The site considered here, on cellulose synthase from Oleomonas cavernae, mixes greasy side chains with charged ones and exposed loop backbone. A binder must cover the nonpolar surface without stranding polar groups that would otherwise bond to water. Nothing here is measured: all structures and outcomes are computed.

Target: MDHLLAEAPGRSLAYHAGRHASLQWRAFVAALARTLYDNAEDGDADAFLREVGTNMARALPLPQVATLEELEAAMNAKWADLDWGWVRLREGTGDVGIVHGATPTGFAEDTGGTWGRASVPLLEGLYTEWFAAQQGPSHLAVSLVGERAEPLHLRYGR

Starting binder, 75 residues: SDTPEEKKQKAAIEKEVLALALEISAVLFGPGIPPGSNLFYIQAKPGMAGMSLEEMRAFKELMKKRLEEAKKAKQ

The two are predicted to dock like this:
């Protein structure tokens, strides 16, 4: 596939993802994320955001399900309600792959990209809690694969 | 890292844990959900990555307890 053509879907996704964020909240969310990273060590800021994500997941409980496909559908029902994009889950070797597209990031008010950065630990904490609530092993967690991108690639494992 | 004997013992315990995961699924949701889509199986598999032999034995005992709890929940 042409490298230019392979890049086009990701750029189109990023363009539309920014339009999901409500206008009344963009400046606040961007300022909050910036202030957090300006006033805490990066590791502490990330840990705080993971806890926020954990609490979001607890406020958005999923039904107990039997299959990965059912889990994906349950997650997507929540994301559709919130206008937070979409998710795909895939079993990998020794982990579960998570692809999340069209998060409400990338809007112009986030001039330094700090909210975009913050969304990663937030989703790490949220997905970790969703898997734990499905009786997943307590020592597993969700973490970013590679660098932040659109769509976002995470994994559930060690 | 692991000796050949330790690798063999871990493989045996892994098979037992994965079988327990399938049993738990069968109790809660009915039989017939294959490993490739079975959420209990899919979660248990990475759960053992990097564990020592002693940790894997403990995890097996935990899975046995989870199975008994699932059976009680269905009563």
């Amino acid at each position: 596939m042409d490298h230019l053509l392979a890049e086009a879907p990701g750029r189109s996704l990023a363009y539309h993802a920014g339009r999901h964020a409500s206008l009344q909240w963009r400046a606040f969310v961007a300022a909050l994320a910036r202030t957090l990273y300006d006033n805490a060590e990066d590791g502490d800021a990330d840990a705080f955001l993971r806890e926020v994500g954990t609490n979001m997941a607890r406020a958005l409980p999923l039904p107990q399900v039997a299959t990965l496909e059912e889990l994906e559908a349950a997650m997507n029902a929540k994301w559709a309600d919130l206008d937070w994009g979409w998710v795909r889950l895939r079993e990998g070797t020794g982990d579960v792959g998570i692809v999340h597209g069209a998060t409400p990031t990338g809007f112009a008010e986030d001039t330094g990209g700090t909210w975009g950065r913050a969304s990663v630990p937030l989703l790490e904490g949220l997905y970790t809690e969703w898997f734990a609530a499905q009786q997943g092993p307590s020592h597993l967690a969700v973490s970013l694969v590679g660098e932040r991108a659109e769509p976002l690639h995470l994994r559930y494992g060690r | 890292s692991d000796t050949p004997e330790e690798k063999k013992q871990k493989a045996a315990i892994e098979k037992e844990v994965l079988a327990l995961a399938l049993e738990i699924s069968a109790v809660l949701f009915g039989p017939g959900i294959p490993p490739g889509s079975n959420l209990f199986y899919i979660q248990a598999k990475p759960g053992m990555a990097g564990m020592s032999l002693e940790e894997m034995r403990a995890f097996k005992e935990l899975m046995k307890k989870r199975l008994e709890e699932a059976k009680k929940a269905k009563q």

Each design alters the working design, the best binder so far, and is compared with it. Substitutions are always in the binder.

## Design 1

Problem: Would phenylalanine 29 to leucine, with lysine 45 to proline, leave binding unaffected?

Solution: No, predicted binding drops sharply, and no reliable pose emerges. Phe29, in the binder's first helix, lies against target Gln64, Val65 and Ala66, which leucine may cover less well. Lys45 has no steady contact, but proline could distort the second helix.

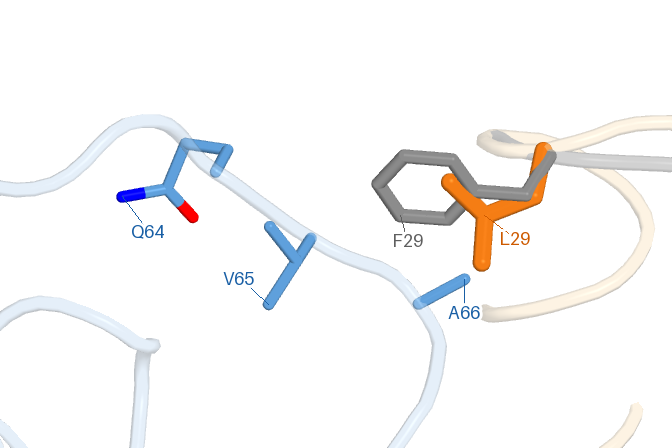
Phenylalanine 29 to leucine, overlaid on the earlier pose by target Gln64, Val65 and Ala66, with old side chains gray, new ones orange and target residues blue. These views use one predicted model apiece and draw its polar contacts as dashes; the discussion ignores those that don't recur across predictions.

## Design 2

Problem: Is the variant with isoleucine 33 to arginine and arginine 66 to lysine predicted to bind better?

Solution: No, it is predicted worse. In the binder's loop, Ile33 touches target Thr67, and arginine adds Ala66. In the third helix, Lys66 turns a glancing contact into a hydrogen bond to the target's Gln135 backbone. These gains do not explain the decline.

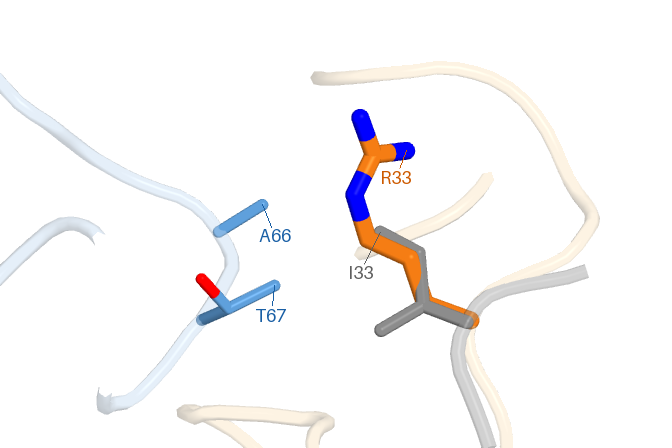
Isoleucine 33 to arginine, beside target Ala66 and Thr67.

## Design 3

Problem: Would phenylalanine 29 to leucine, serine 37 to glycine and glycine 50 to methionine strengthen the grip?

Solution: No, the predicted grip is far weaker, with no trustworthy placement. The binder again loses its Phe29 ring. Glycine may also loosen the loop where Ser37 bonds to target Leu68, backbone to backbone. Gly50, in the next loop, only grazes target Arg158.

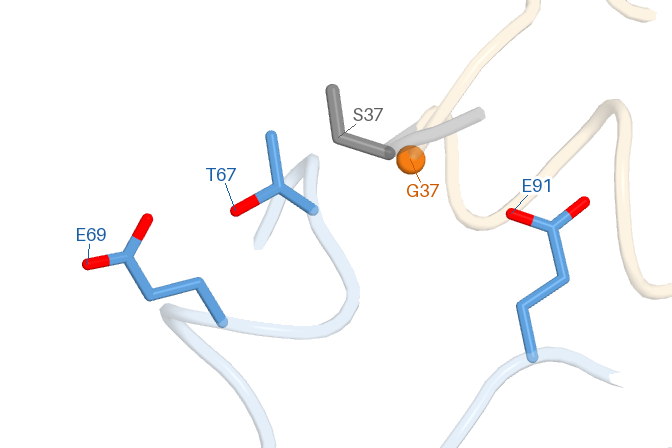
Serine 37 to glycine, near target Thr67, Glu69 and Glu91.

## Design 4

Problem: True or false: phenylalanine 29 to valine, serine 37 to alanine and lysine 45 to proline strengthen binding.

Solution: False; modelled binding is much weaker. The binder docks differently, with Val29 against target Arg88, Arg90, Gly97 and Val99, and Ala37 against target Trp86. Every design shrinking Phe29 has fared badly, suggesting the ring matters, though none changes it alone.

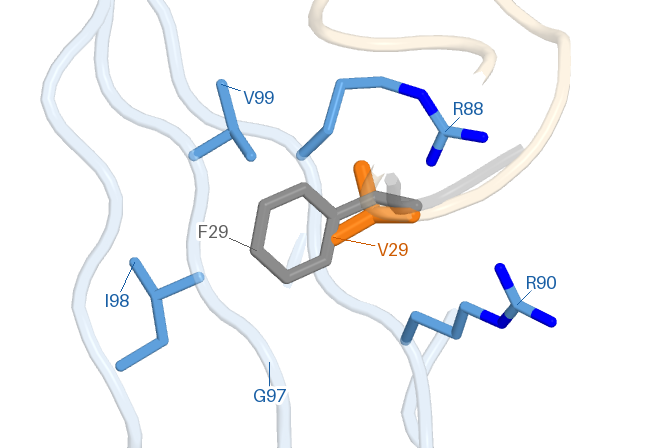
Phenylalanine 29 to valine, with the old binder overlaid on the new pose by target Arg88, Arg90 and Val99.

## Design 5

Problem: Is the binder improved by leucine 39 to alanine, isoleucine 42 to leucine and glutamine 43 to glutamate?

Solution: It appears not; predicted binding worsens greatly and the pose is uncertain. All three sit in the second helix. Alanine cannot match Leu39's reach across target Val65, Thr67, Leu71 and Gln134. Gln43 hydrogen-bonds to target Tyr156 and the Gln134 and Gly136 backbone, and glutamate lacks its donor group.

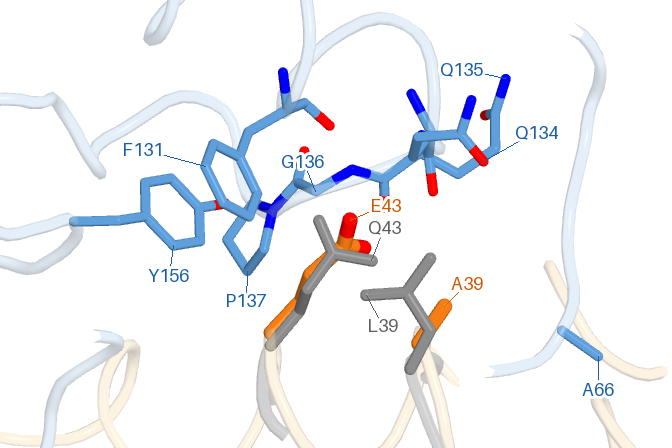
Glutamine 43 to glutamate and leucine 39 to alanine, overlaid on the earlier pose by target Ala66, Gln134 and Tyr156.

## Design 6

Problem: Would isoleucine 42 to valine, with glutamine 43 to aspartate, tighten or loosen the grip?

Solution: Loosen it greatly, by prediction, leaving no dependable pose. Ile42 rests on target Leu68 and Glu91, and valine offers less surface. Aspartate is shorter than Gln43 and may bury an unpartnered charge.

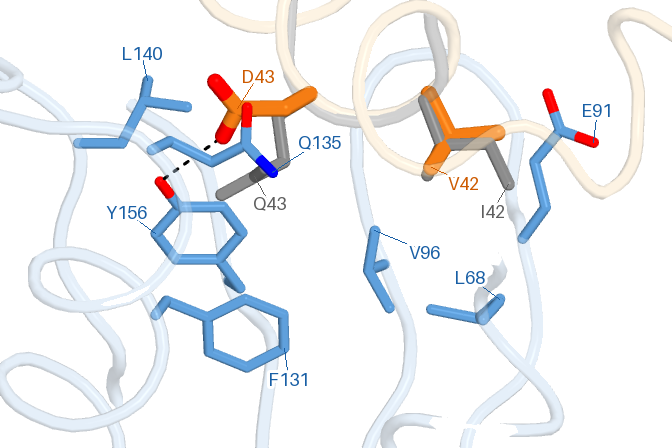
Glutamine 43 to aspartate and isoleucine 42 to valine, near target Leu68, Glu91 and Tyr156.

## Design 7

Problem: Would phenylalanine 40 to isoleucine, glutamine 43 to arginine and glycine 47 to asparagine leave binding unchanged?

Solution: No, computed binding falls steeply, without a convincing pose. Phe40 only brushes target Val65, so suspicion falls on the other second-helix positions. Arginine brings bulk and charge to 43, while asparagine may crowd the spot where Gly47's backbone bonds to target His139.

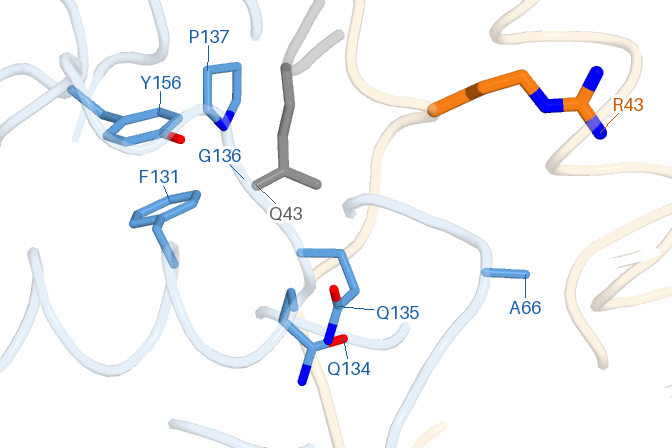
Glutamine 43 to arginine, overlaid on the earlier pose by target Gln134, Gly136 and Tyr156.

## Design 8

Problem: Is the variant with isoleucine 33 to phenylalanine, leucine 39 to tyrosine and glutamine 43 to leucine the better binder?

Solution: No, it is predicted far worse and cannot be placed reliably. Tyrosine may overfill Leu39's space by target Leu71, and branched leucine may fit poorly where Gln43 meets target Tyr156. The added ring at 33 further clouds the cause.

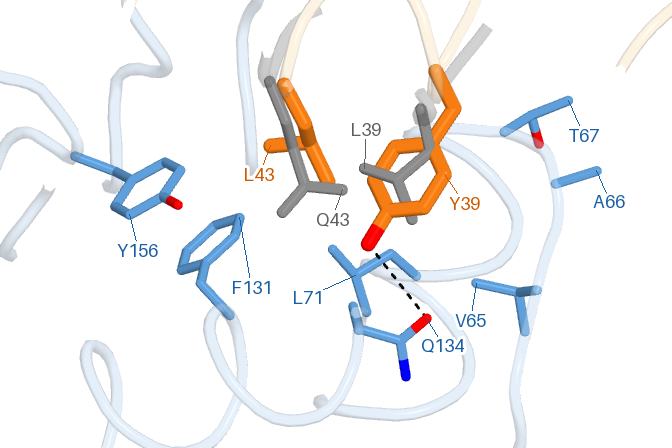
Leucine 39 to tyrosine and glutamine 43 to leucine, near target Leu71, Gln134 and Tyr156.

## Design 9

Problem: Would lysine 45 to valine and glycine 47 to leucine strengthen the grip?

Solution: No, the expected grip weakens severely, and no clear pose remains. Gly47's lack of a side chain probably lets the helix approach target His139, consistent with design 7. Valine, a poor helix former, could also contribute.

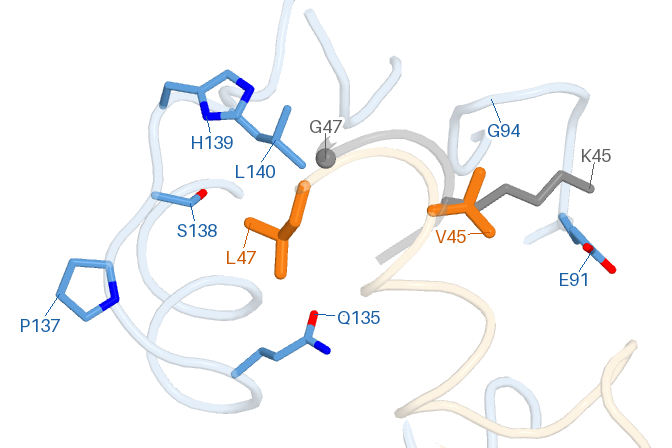
Glycine 47 to leucine and lysine 45 to valine, near target Glu91, His139 and Leu140.

## Design 10

Problem: True or false: asparagine 38 to arginine, with arginine 66 to tyrosine, strengthens binding.

Solution: False; predicted binding is far weaker. Loop position 38 skims target Ala66, and position 66 skims target Gln135, both before and after. Elsewhere, Phe40 gains target Gln135, but Ser37 and Ile42 lose target Leu68 and Leu39 loses target Val65, suggesting that this edge lifts away.

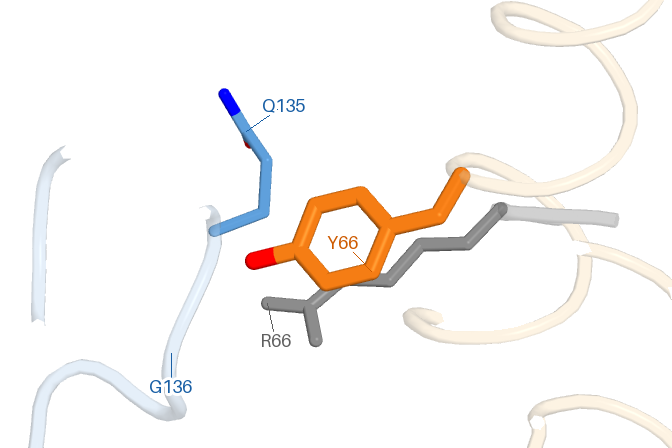
Arginine 66 to tyrosine, beside target Gln135 and Gly136.

## Design 11

Problem: Is the binder improved by lysine 8 to alanine and phenylalanine 40 to glutamine?

Solution: It appears so; predicted binding improves. Position 8, in the first helix, makes no steady contact either way. Gln40 replaces a marginally used ring with an amide that hydrogen-bonds to the target's Gln134 backbone, plausibly outweighing Leu39's lost contact with target Val65. Both substitutions enter the working design.

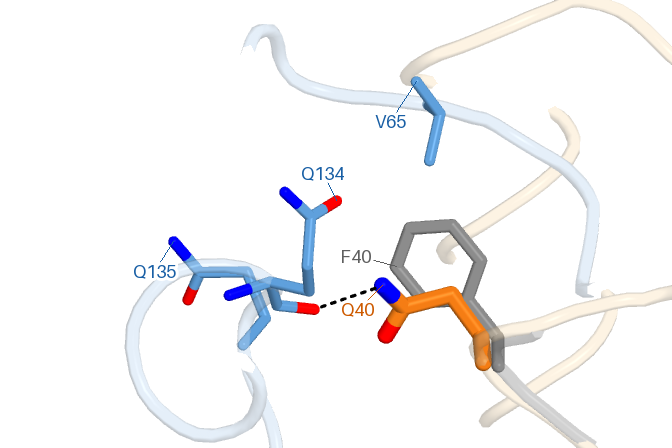
Phenylalanine 40 to glutamine, near target Val65, Gln134 and Gln135.

## Design 12

Problem: Would isoleucine 33 to leucine and phenylalanine 59 to leucine tighten or loosen the grip?

Solution: Loosen it markedly, in a prediction with no credible pose. Ile33 now only grazes target Ala66 and Thr67, whereas Phe59, in the third helix, rests on target Pro137. Aromatic rings pair well with proline, so that loss is the likelier cause.

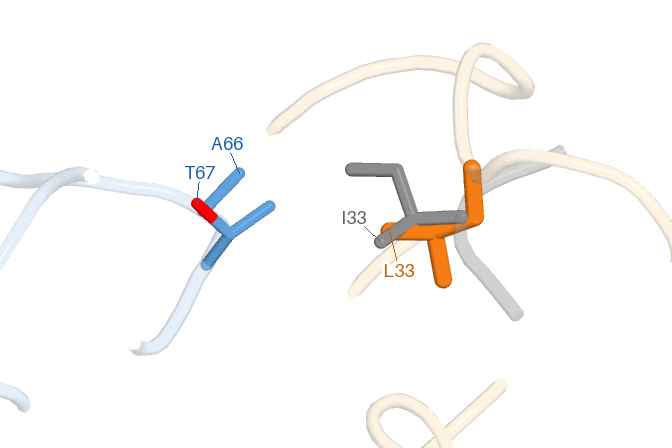
Isoleucine 33 to leucine, overlaid on the earlier pose by target Ala66 and Thr67.

## Design 13

Problem: Would serine 37 to leucine and proline 46 to valine leave binding unaffected?

Solution: No, predicted binding rises greatly. Leu37 keeps serine's contacts with target Thr67 and Leu68, and Val46 keeps proline's with target Gly94, Asp95 and Leu140. Removing proline may relax the second helix. Binder Glu55 gains a salt bridge to target Arg158, while Gln43 swaps its bond to the target's Gln134 backbone for one to Phe131. Both substitutions are carried forward, their separate shares unknown.

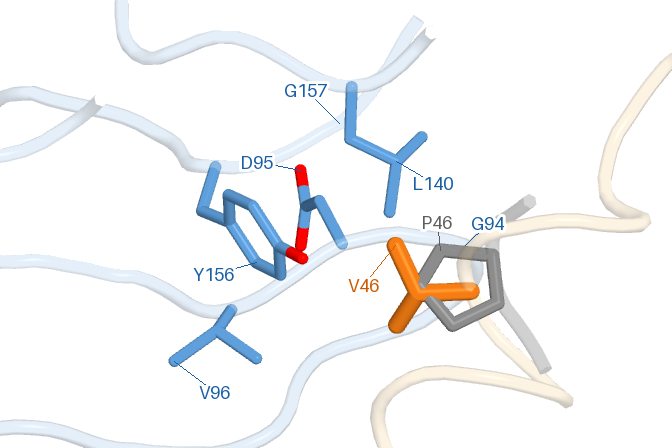
Proline 46 to valine, near target Gly94, Asp95 and Leu140.

## Design 14

Problem: Is the variant with isoleucine 42 to tyrosine and valine 46 to isoleucine predicted to bind better?

Solution: No, it is predicted much worse. Tyr42 hydrogen-bonds to target Glu91 but abandons Leu68, while Ile46 additionally reaches target Tyr156. Leu37 loses its target contacts, and Lys45 loses the salt bridge it now makes to target Glu91. The extra bulk may pry the surfaces apart.

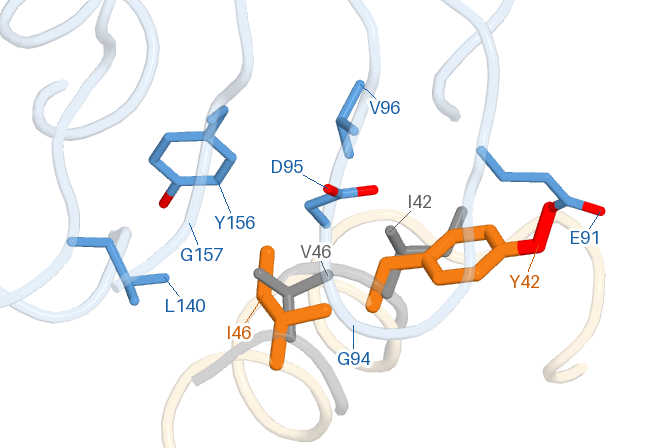
Valine 46 to isoleucine and isoleucine 42 to tyrosine, near target Glu91, Leu140 and Tyr156.

## Design 15

Problem: Would alanine 12 to lysine, leucine 28 to glutamate and glutamine 43 to methionine strengthen the grip?

Solution: Yes, the modelled grip strengthens. In the first helix, Lys12 stays clear of the target and Glu28 just reaches target Gln135. Met43 trades glutamine's hydrogen bonds for packing against target Gln134, Gly136 and Tyr156, so those bonds are dispensable here. Methionine and glutamine are both neutral and slender, which may distinguish them from the earlier replacements. All three substitutions join the working design.

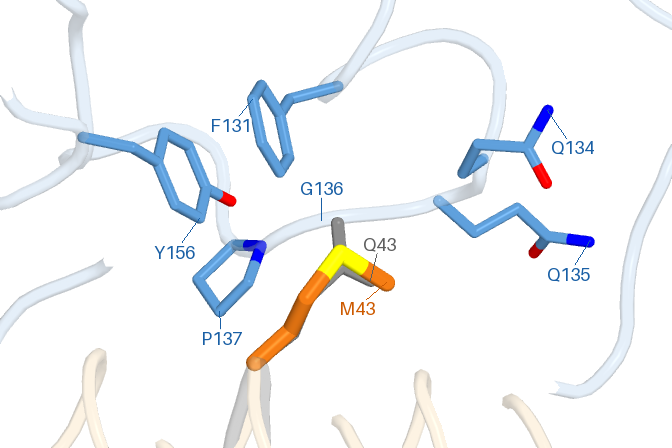
Glutamine 43 to methionine, near target Gln134, Gly136 and Tyr156.

## Design 16

Problem: True or false: isoleucine 42 to histidine, with glycine 50 to glutamine, strengthens binding.

Solution: False; computed binding weakens. Like tyrosine, His42 bonds to target Glu91 and leaves Leu68, and Lys45's salt bridge again disappears, suggesting competition for the carboxylate. Leu37 loses target Thr67, and Gln50 lacks the backbone bond Gly50 now makes to target Arg158.

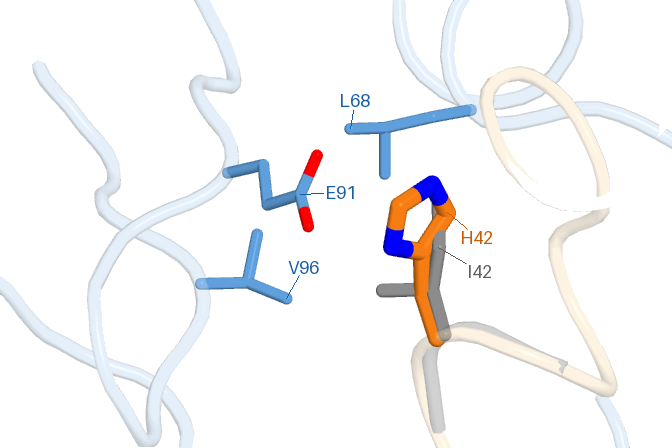
Isoleucine 42 to histidine, near target Leu68, Glu91 and Val96.

## Design 17

Problem: Is the binder improved by valine 46 to tryptophan and methionine 51 to asparagine?

Solution: It appears not; predicted binding worsens substantially. Trp46 bonds to target Glu91 but leaves Leu140, perhaps too large for valine's niche. In the loop, Asn51 bonds to target Arg158, giving up methionine's packing on target His139. Leu37 also loses target Thr67.

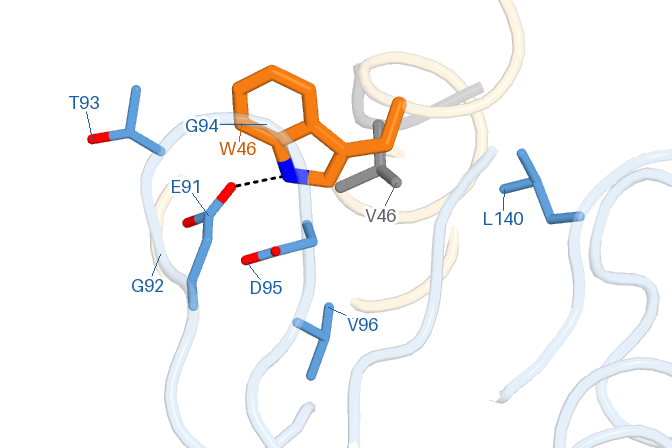
Valine 46 to tryptophan, near target Glu91, Gly94 and Leu140.

## What the target wants

The best binder is design 15, predicted to bind far better than the start, with a confidently modelled interface.

Its sequence: SDTPEEKAQKAKIEKEVLALALEISAVEFGPGIPPGLNLQYIMAKVGMAGMSLEEMRAFKELMKKRLEEAKKAKQ

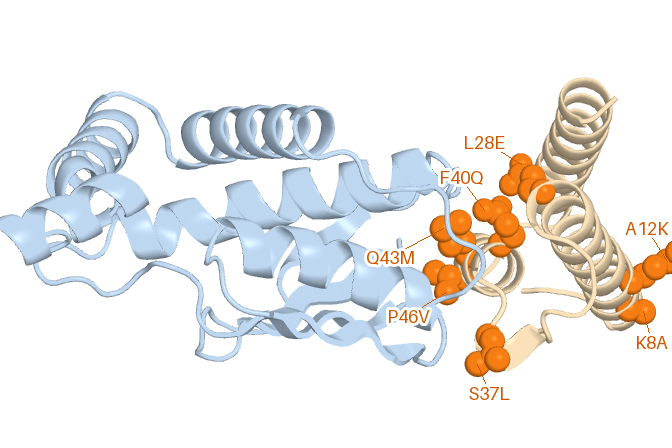
The final complex, target pale blue and binder pale orange, with side chains that differ from the start as orange spheres.

Because substitutions come in groups, each position's preference is an inference. The predictions favor a closely fitted, largely nonpolar second helix: Leu39 against target Leu71, Ile42 against target Leu68, slender Met43 against target Tyr156, compact Val46 against target Leu140, and Gly47 beside target His139. Aromatic Phe29 and Phe59 flank it, with Leu37 and Met51 packing from the loops.

Polar partners complete the favored interface: Gln40 for the target's Gln134 backbone, Lys45 for target Glu91, and Glu55 and the Gly50 backbone for target Arg158. The predictions disfavor shrinking either aromatic anchor, charge at 43, proline at 45, added bulk at 42, 46 or 47, and hydrogen bonds to target Glu91 gained at the expense of nonpolar packing.